The target is the acyl carrier protein from Sporadotrichida.

Target sequence: MVRHDGEYYADPMNVSERFIRLVALHDNVKDPSAVTLKSSFDQLHLNSLDISEILLAAEREFDLEISDDDCESFHSVNDVVEFLVRNFHTK

Starting antibody Fv, numbered sequentially along each chain: VH: EVQLVESGGGLVQPGGSLRLSCAASGFTFSNAWMSWVRQAPGKGLEWVANINRDGSEKYYLDSLKGRFTISRDNAKNSLYLQMNSLRAEDTAVYYCARSRTKRPNRFDPWGQGTLVTVSS VL: DIQMTQSPSSLSASVGDRVTITCRASQGIKIWLAWYQQKPGKAPKLLLYAASRLQSGVPSRFSGSGSGTDFTLTISSLQPEDFATYYCQQGIQPPLTFGQGTKVEIK

Here is the predicted structure of the unmutated complex.
């Protein structure tokens, strides 16, 4: 977490680490240590159901709602992290 | 506004062929999975086929495999269903639908449908 | 294939009634269920997805619940425009399958 003007802001590294953990912990990820920002969901062999579960976990972890259009735009770990950094604000 | 408009339905004899079209507007067609879903008169809904964004992956109801081919032309914002060796049980309204996949497979929106009647 | 079974097949209710429709999957589908409304002569319209998430533009009198194999669609106060057939649909795996439908008639 990064503090500015008495407000807590999302730390990009913290967001990255938290989301990578959600991906790495998913049942169908065979090598958790291989998950990086550059990983695509195709390279991780994740199907649409796997991605759906990961994105649901992200909504719960970051207490935010992801629109249908945003969900459909995500192809890589970094795509989601960029979205989360832009949209997640700690309270 | 997002629109899907089907065309190409009509009356055809058993063993004949038809090609259905679906014109899409109001969204980035090339970013969406697309589906055909059919409904026989007075009956429920039956999923027919899915196609991914670039057309490299196609999925069919098993009983239709080999007779029906889903395809798309992203330059024309169009989805197609080629139906061959048609049978009386293929008589239905055929709907084009955008497939949402990442919360997972569901259909929004649907076109108005086009009627295919397979009859002597 | 995953069979989806709806209950009841039809019902009649008065404006203002609470209406409940159930959907049962033949095997676990977690929360990956959608509900559709179809009026005569019209295309289906998505109401809910992920069991309980309301699609944009759908009135809040519609709600959904359930997980695993047993799911419920509830209309808290039935309106005249809610006369329609309702379908559940599993989205977990192909072939994507629908329930047989529940016809709701207004008395």
């Amino acid at each position: 977490m990064v503090r500015h003007d008495g407000e807590y802001y999302a730390d990009p590294m913290n967001v990255s680490e938290r989301f990578i953990r959600l991906v790495a912990l998913h049942d169908n990820v065979k090598d958790p240590s291989a998950v990086t920002l550059k990983s695509s969901f195709d390279q991780l062999h994740l199907n649409s159901l796997d991605i759906s579960e990961i994105l649901l976990a992200a909504e719960r972890e970051f207490d935010l709602e992801i629109s249908d259009d945003d969900c459909e735009s995500f192809h890589s770990v970094n795509d989601v992290v960029e979205f989360l950094v832009r949209n997640f604000h700690t309270k | 506004e997002v629109q899907l408009v089907e065309s190409g339905g009509g009356l055809v004899q058993p063993g004949g062929s038809l090609r259905l079209s679906c014109a899409a507007s109001g969204f980035t067609f090339s970013n969406a999975w697309m589906s055909w879903v059919r409904q026989a008169p007075g009956k429920g809904l039956e999923w027919v086929a899915n196609i991914n964004r670039d057309g490299s992956e196609k999925y069919y109801l098993d009983s239709l495999k080999g007779r029906f081919t889903i395809s798309r032309d992203n330059a024309k914002n169009s989805l197609y269903l080629q139906m061959n060796s048609l049978r009386a049980e293929d008589t239905a309204v055929y709907y084009c639908a955008r497939s949402r996949t990442k919360r997972p497979n569901r259909f929004d929106p649907w076109g108005q449908g086009t009627l295919v009647t397979v009859s002597s | 294939d995953i069979q989806m079974t709806q209950s009841p097949s039809s019902l009649s209710a008065s404006v203002g009634d609470r209406v409940t429709i159930t959907c049962r999957a033949s095997q676990g589908i977690k929360i990956w269920l959608a509900w559709y409304q179809q009026k005569p002569g019209k295309a289906p319209k998505l109401l809910l997805y992920a069991a309980s998430r309301l699609q944009s533009g759908v009135p809040s009198r519609f709600s959904g619940s359930g997980s695993g194999t047993d799911f419920t669609l509830t209309i808290s106060s039935l309106q005249p425009e809610d006369f329609a057939t309702y379908y559940c649909q599993q989205g977990i795996q192909p072939p994507l399958t629908f329930g047989q439908g529940t016809k709701v008639e207004i008395k």

Every structure and binding outcome here is a prediction, with no affinity measurement behind it.

## Design 1: heavy 53 and light 49

Heavy R53L + light Y49D is less likely to bind, by the model, than the starting antibody, our reference until something improves on it. Heavy R53, in CDR-H2, only grazes target H75, and the framework residue light Y49 only grazes target D68. The variant has no reliable pose, but an aspartate so near D68 may be repelled.

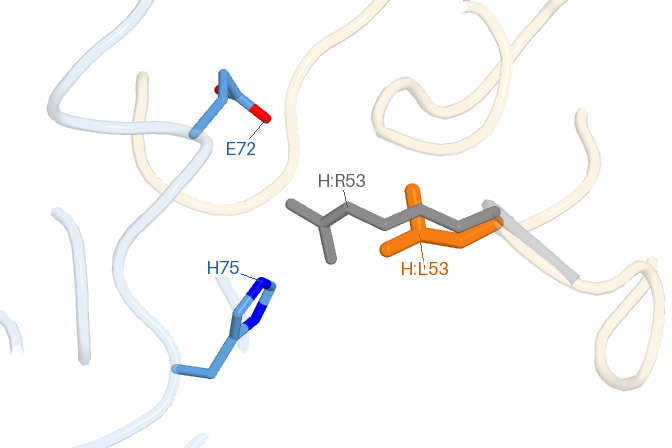
Heavy R53L, overlaid on the reference pose near target E72 and H75, with the old side chain gray, the new one orange and the target blue. Throughout, dashed lines are the polar contacts of just the one model drawn; the description keeps to bonds found in a majority of the models.

## Design 2: heavy 106 and light 53

Heavy R106Y + light R53Q lowers the predicted chance of binding. In the reference, heavy R106 in CDR-H3 forms a salt bridge with target D68, as light R53 in CDR-L2 does with target E59. Neutral replacements cannot pair these charges, a plausible cost, although the model cannot place the variant with confidence.

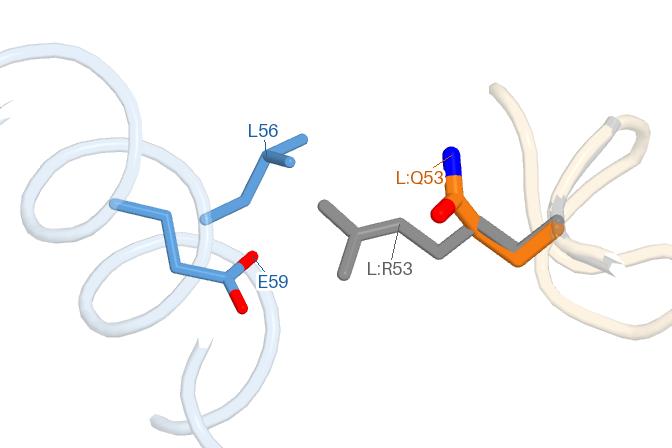
Light R53Q, overlaid on the reference pose beside target L56 and E59.

## Design 3: heavy 100 and light 49

With heavy R100D + light Y49L, the model finds binding far less likely. Heavy R100 lies against target D68 and E72 and forms a salt bridge with D69. The new pose is uncertain, but reversing a charge in this acidic cluster probably matters more than altering light Y49's faint contact.

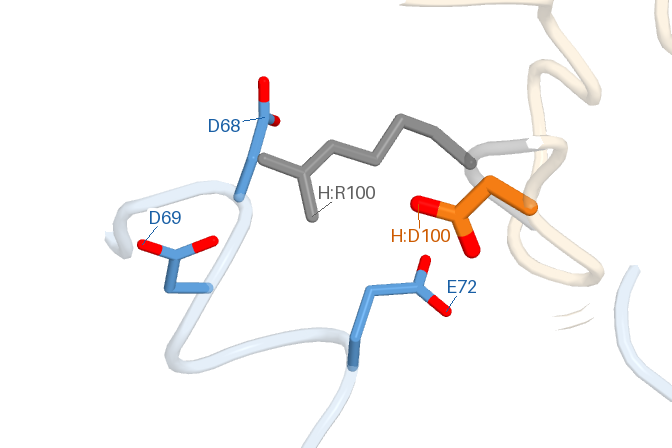
Heavy R100D, overlaid on the reference pose among target D68, D69 and E72.

## Design 4: heavy 100 and light 53

Heavy R100S + light R53F is also far less likely to bind, by the model, and yields no dependable pose. No negative charge is added this time, but the arginines that pair with target D69 and E59 are gone. Simply removing those attractions appears to be costly.

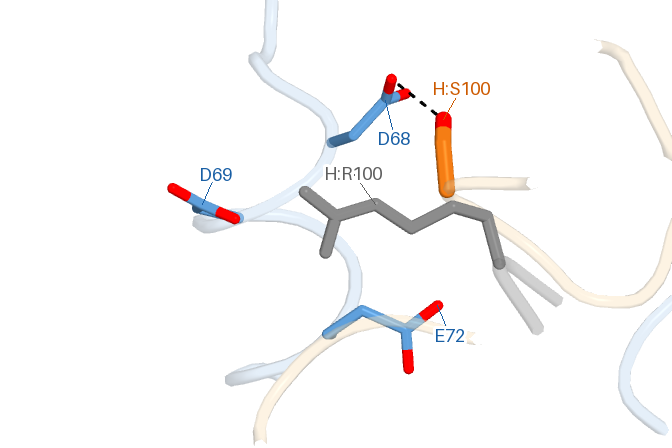
Heavy R100S beside target D68, D69 and E72.

## Design 5: heavy 100 and 101

Heavy R100S + heavy T101D sharply reduces the predicted likelihood of binding. In the reference, heavy T101 hydrogen-bonds to target E72 through both backbone and side chain. The variant's contacts are unresolved, but placing an acid beside E72 may compound the loss of heavy R100's positive charge.

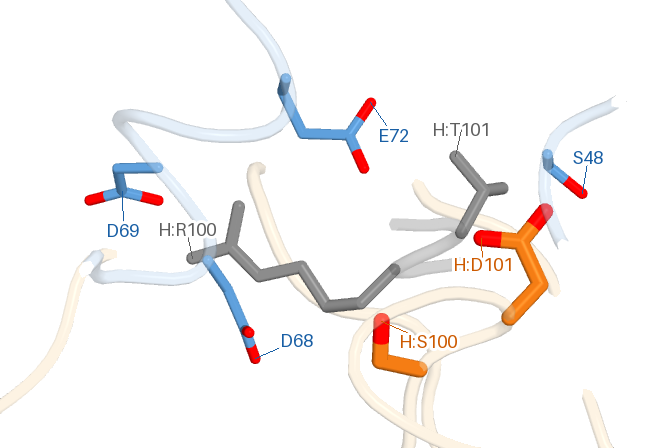
Heavy R100S + heavy T101D with target S48, D68, D69 and E72.

## Design 6: heavy 53 and 103

The model rates heavy R53H + heavy R103L less likely to bind. Heavy R103 forms salt bridges with target E59 and D68, hydrogen-bonds to the I66 backbone and rests on C71, while its own backbone bonds to target S52. Leucine cannot supply the polar side-chain interactions, which may explain the drop, though no trustworthy pose emerges and the histidine could contribute.

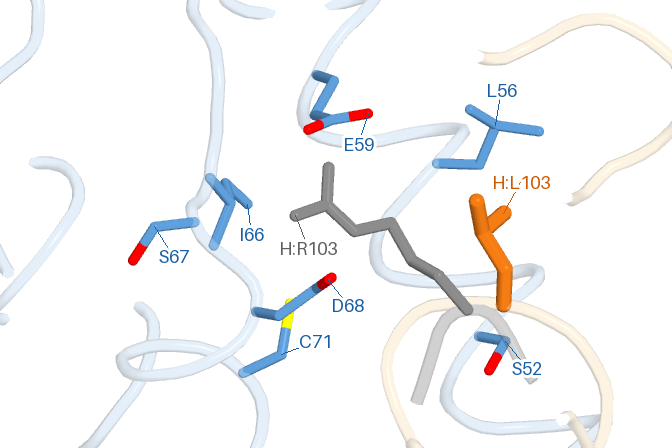
Heavy R103L among target S52, E59, I66, D68 and C71.

## Design 7: heavy 103 and light 32

Heavy R103K + light W32V makes predicted binding less likely. Lysine keeps the charge but lacks arginine's broad hydrogen-bonding tip. Light W32, in CDR-L1, covers target L49, S52 and E53, a surface that valine is probably too small to span. The model settles on no clear pose, and either change could be responsible.

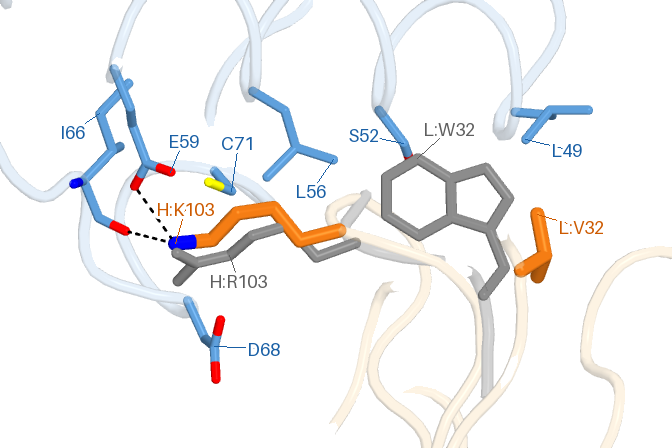
Heavy R103K + light W32V with target L49, S52, E59 and D68.

## Design 8: heavy 53 and 101

Heavy R53F + heavy T101I leaves the modelled chance of binding about the same, so the starting antibody remains the reference. Isoleucine keeps the backbone hydrogen bond to target E72 and gives up the side-chain one. Heavy F53 makes no lasting contact, and heavy K102 slips off target L55. The threonine hydroxyl seems dispensable.

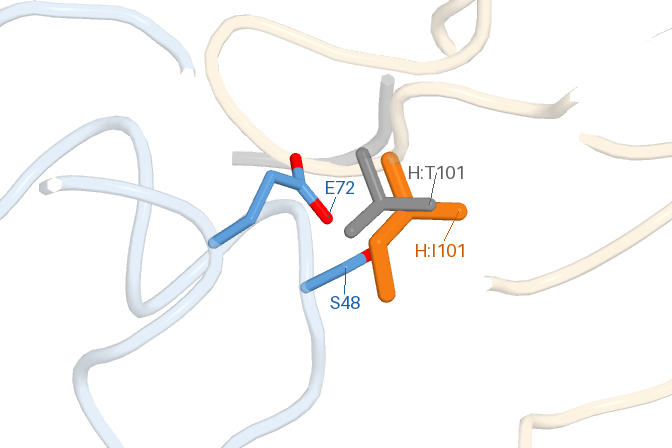
Heavy T101I near target S48 and E72.

## Design 9: heavy 103 and 104

Heavy R103F + heavy P104G is more likely to bind, by the model, and becomes the reference. Phenylalanine gives up arginine's salt bridges, keeps the backbone bond to target S52, and nestles against S52, L55, L56 and C71. This largely nonpolar patch seems to suit an aromatic ring.

Heavy G104 only brushes target L49, but replacing proline may let the loop adjust. Heavy T101 does trade its bonds to target E72 for a backbone bond to S48, while heavy K102 leaves target L55. Neither change is tested alone, so the gain belongs to the pair.

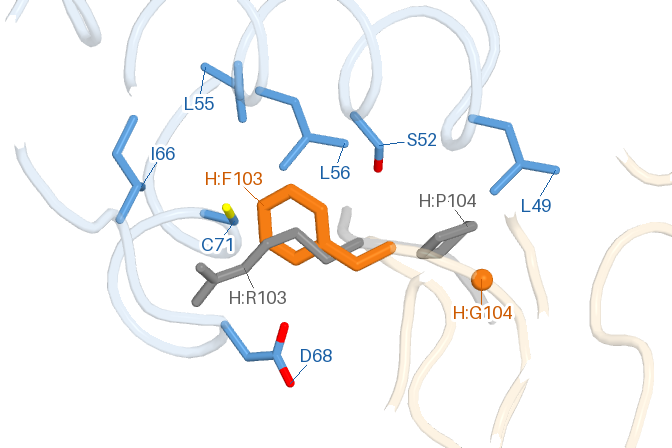
Heavy R103F + heavy P104G with target L49, S52, L55, L56 and C71.

## Design 10: light 49 and 53

Against the new reference, light Y49N + light R53N is predicted to be less likely to bind. Light R53 leans on target L56 and pairs with E59, whereas the short, neutral asparagine merely skims L56. Light N49 loses tyrosine's faint touch on target D68, and heavy T101 loses its bond to target S48. The missing salt bridge is the likeliest cause.

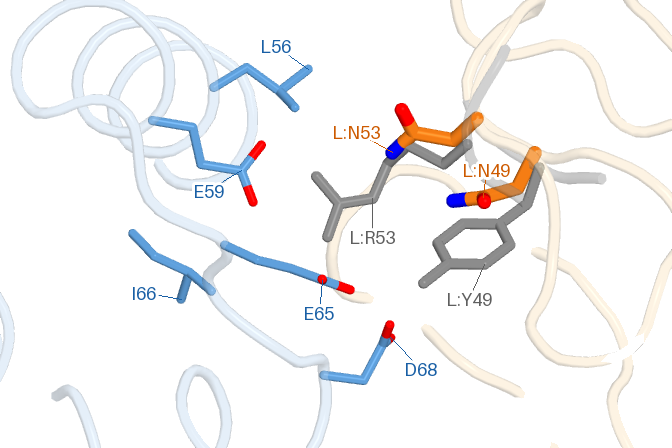
Light Y49N + light R53N near target L56, E59 and D68.

## Design 11: heavy 103 and light 91

The computed chance of binding falls with heavy F103Y + light G91F. Tyrosine keeps none of phenylalanine's steady contacts, and heavy T101 and K102 let go of target S48 and C71, respectively. Light F91, like the glycine, hardly reaches target L49. The hydroxyl may be unwelcome in the nonpolar patch, or the added light-chain bulk may displace CDR-H3.

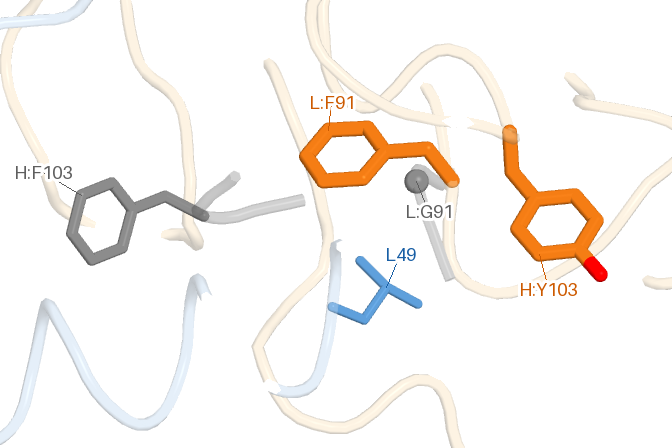
Heavy F103Y + light G91F near target L49, with the reference binder overlaid on the new pose.

## Design 12: heavy 101 and 102

Heavy T101P + heavy K102F is far more likely to bind, by the model, and both changes carry forward. In the reference, heavy K102 rests only on target C71, while phenylalanine spreads across S48, I51, C71 and E72. Heavy P101 keeps the backbone bond to target S48 and adds contact with E72. The aromatic ring plausibly fills the space between the target's helices while proline steadies the loop, though their contributions cannot be separated.

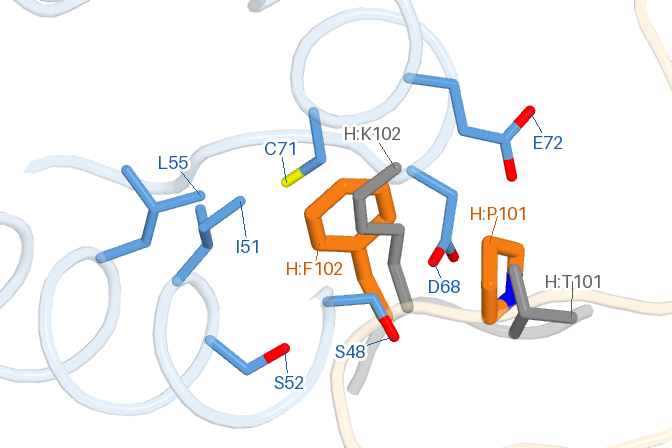
Heavy T101P + heavy K102F against target S48, I51, C71 and E72.

## Design 13: heavy 31 and 53

Predicted binding is essentially unchanged by heavy N31K + heavy R53G, and the reference stays. Heavy N31, in CDR-H1, sits at the edge of target E72, and heavy R53 now hydrogen-bonds to that residue's backbone. Neither replacement holds a contact, which suggests that these peripheral interactions contribute little.

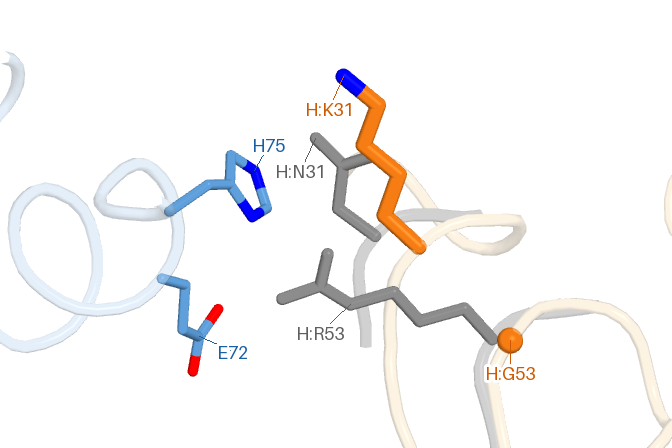
Heavy N31K + heavy R53G near target E72 and H75.

## Design 14: heavy 100 and light 31

Heavy R100Q + light I31F makes binding far less likely in the model. Glutamine still lies against target D68 but loses the salt bridges to D69 and E72, and heavy P101 and F102 also come away from target E72.

There are gains: light F31 settles onto target L56, heavy F103 reaches target L55, and heavy R53 pairs with target E72. They do not compensate, which again points to the importance of heavy R100.

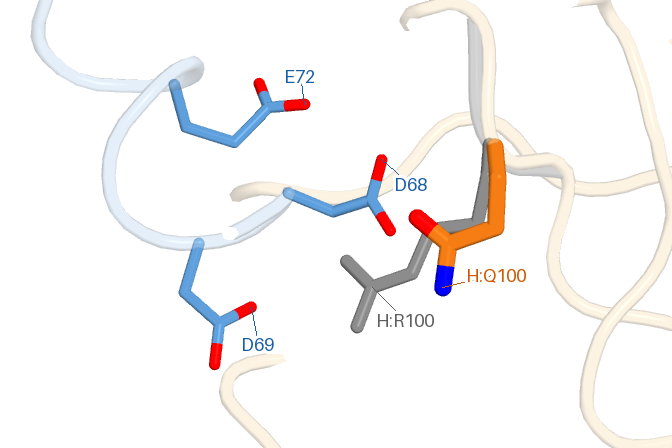
Heavy R100Q beside target D68, D69 and E72.

## Design 15: heavy 102 and 103

By the model, heavy F102M + heavy F103R is less likely to bind. Methionine covers much the same surface as heavy F102. The restored arginine regains its salt bridges to target E59 and D68, and light Y49 gains a hydrogen bond to D68. However, the ring's packing against target S52 and L56 is gone, and heavy P101 releases target S48 and E72. Extra polar contacts seem a poor trade for a close-fitting loop.

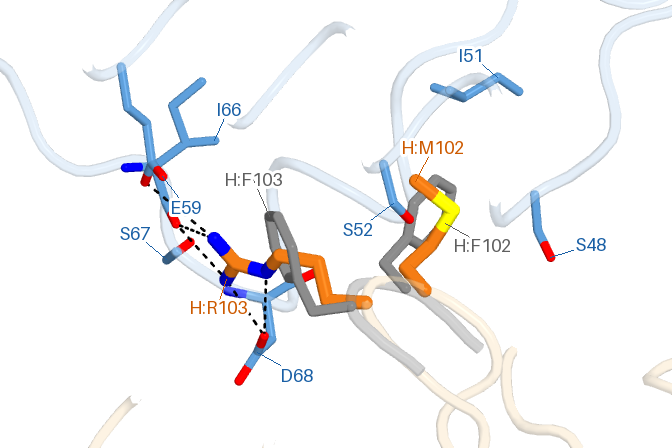
Heavy F102M + heavy F103R with target S48, I51, S52, E59 and D68.

## Design 16: heavy 101 and 102

Heavy P101V + heavy F102M lowers the modelled likelihood of binding. Methionine touches the same target residues as phenylalanine, and both new residues add backbone bonds to target E72. The salt bridge to E72 passes from heavy R100 to heavy R53, and light Y49 bonds to target D68. The contacts do not clearly explain the drop, though a more flexible loop or a less engaged heavy R100 might.

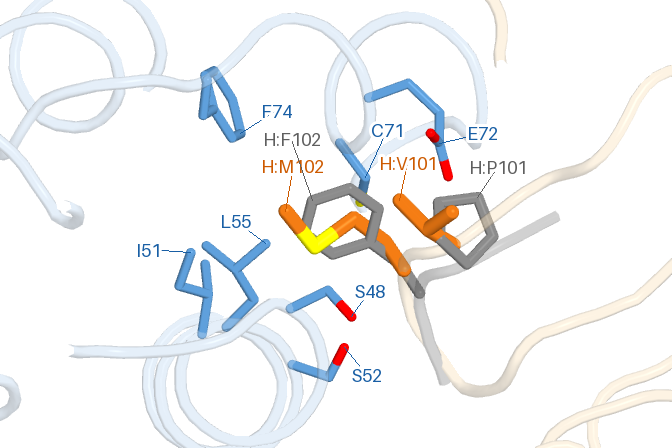
Heavy P101V + heavy F102M with target S48, I51, C71 and E72.

## Design 17: heavy 106 and light 49

Heavy R106K + light Y49N raises the predicted chance of binding and becomes the reference. Lysine preserves the salt bridge to target D68, and light position 49 has no stable target contact before or after. The visible gain is that heavy F103 now reaches target L55. Smaller neighbors may let the loop seat more closely, but the contacts offer only a partial explanation.

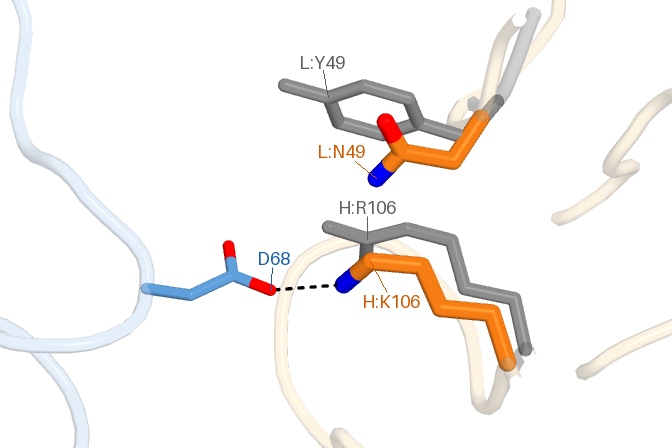
Heavy R106K + light Y49N near target D68.

## What this target wants

Design 17 is the best overall, and far more likely to bind than the starting antibody, by the model. It carries heavy T101P + K102F + R103F + P104G + R106K, together with light Y49N.

Final sequences: VH: EVQLVESGGGLVQPGGSLRLSCAASGFTFSNAWMSWVRQAPGKGLEWVANINRDGSEKYYLDSLKGRFTISRDNAKNSLYLQMNSLRAEDTAVYYCARSRPFFGNKFDPWGQGTLVTVSS VL: DIQMTQSPSSLSASVGDRVTITCRASQGIKIWLAWYQQKPGKAPKLLLNAASRLQSGVPSRFSGSGSGTDFTLTISSLQPEDFATYYCQQGIQPPLTFGQGTKVEIK

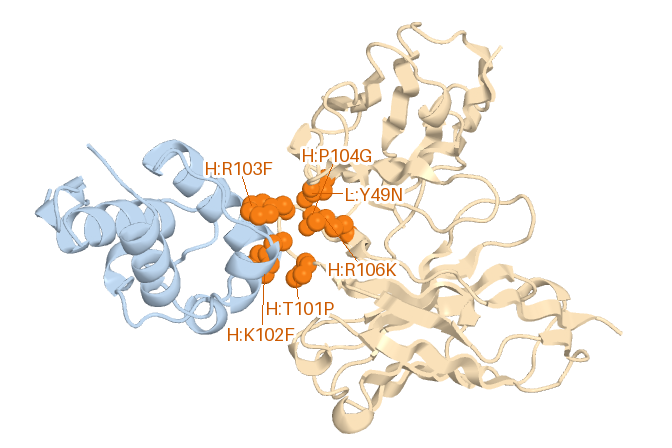
The final complex, with the target pale blue, the binder pale orange and the side chains that differ from the start as orange spheres.

The predictions favor a nonpolar CDR-H3 tip bordered by positive charges. At the tip, phenylalanines at heavy 102 and 103 cover target I51, L55, L56 and C71, while the loop's backbone bonds to target S48 and S52. These rings arrive together with proline at heavy 101 and glycine at heavy 104, so the four are best treated as a unit. Light W32 and I92 extend the packing over target L49, although I92 is never varied.

Around the tip, the model favors basic residues facing the target's acids. Arginine at heavy 100, paired with target D69 and E72, has the strongest case, since every design that replaces it fares far worse. Heavy 106 pairs with target D68, where lysine serves well, and light R53 pairs with target E59. Light K30 meets target E53, but its importance is untested. Heavy 31 and 53 appear more tolerant of change.

The predictions argue against neutralizing the tested salt bridges, adding acids near target D68 and E72, or shrinking light W32. Designs with methionine at heavy 102, or with tyrosine at heavy 103 alongside a bulky light 91, also fall behind. Because all changes come in pairs, the firmest guidance is the recurring pattern: keep the aromatic tip seated on the target's helices, and keep positive charges against the acids around it.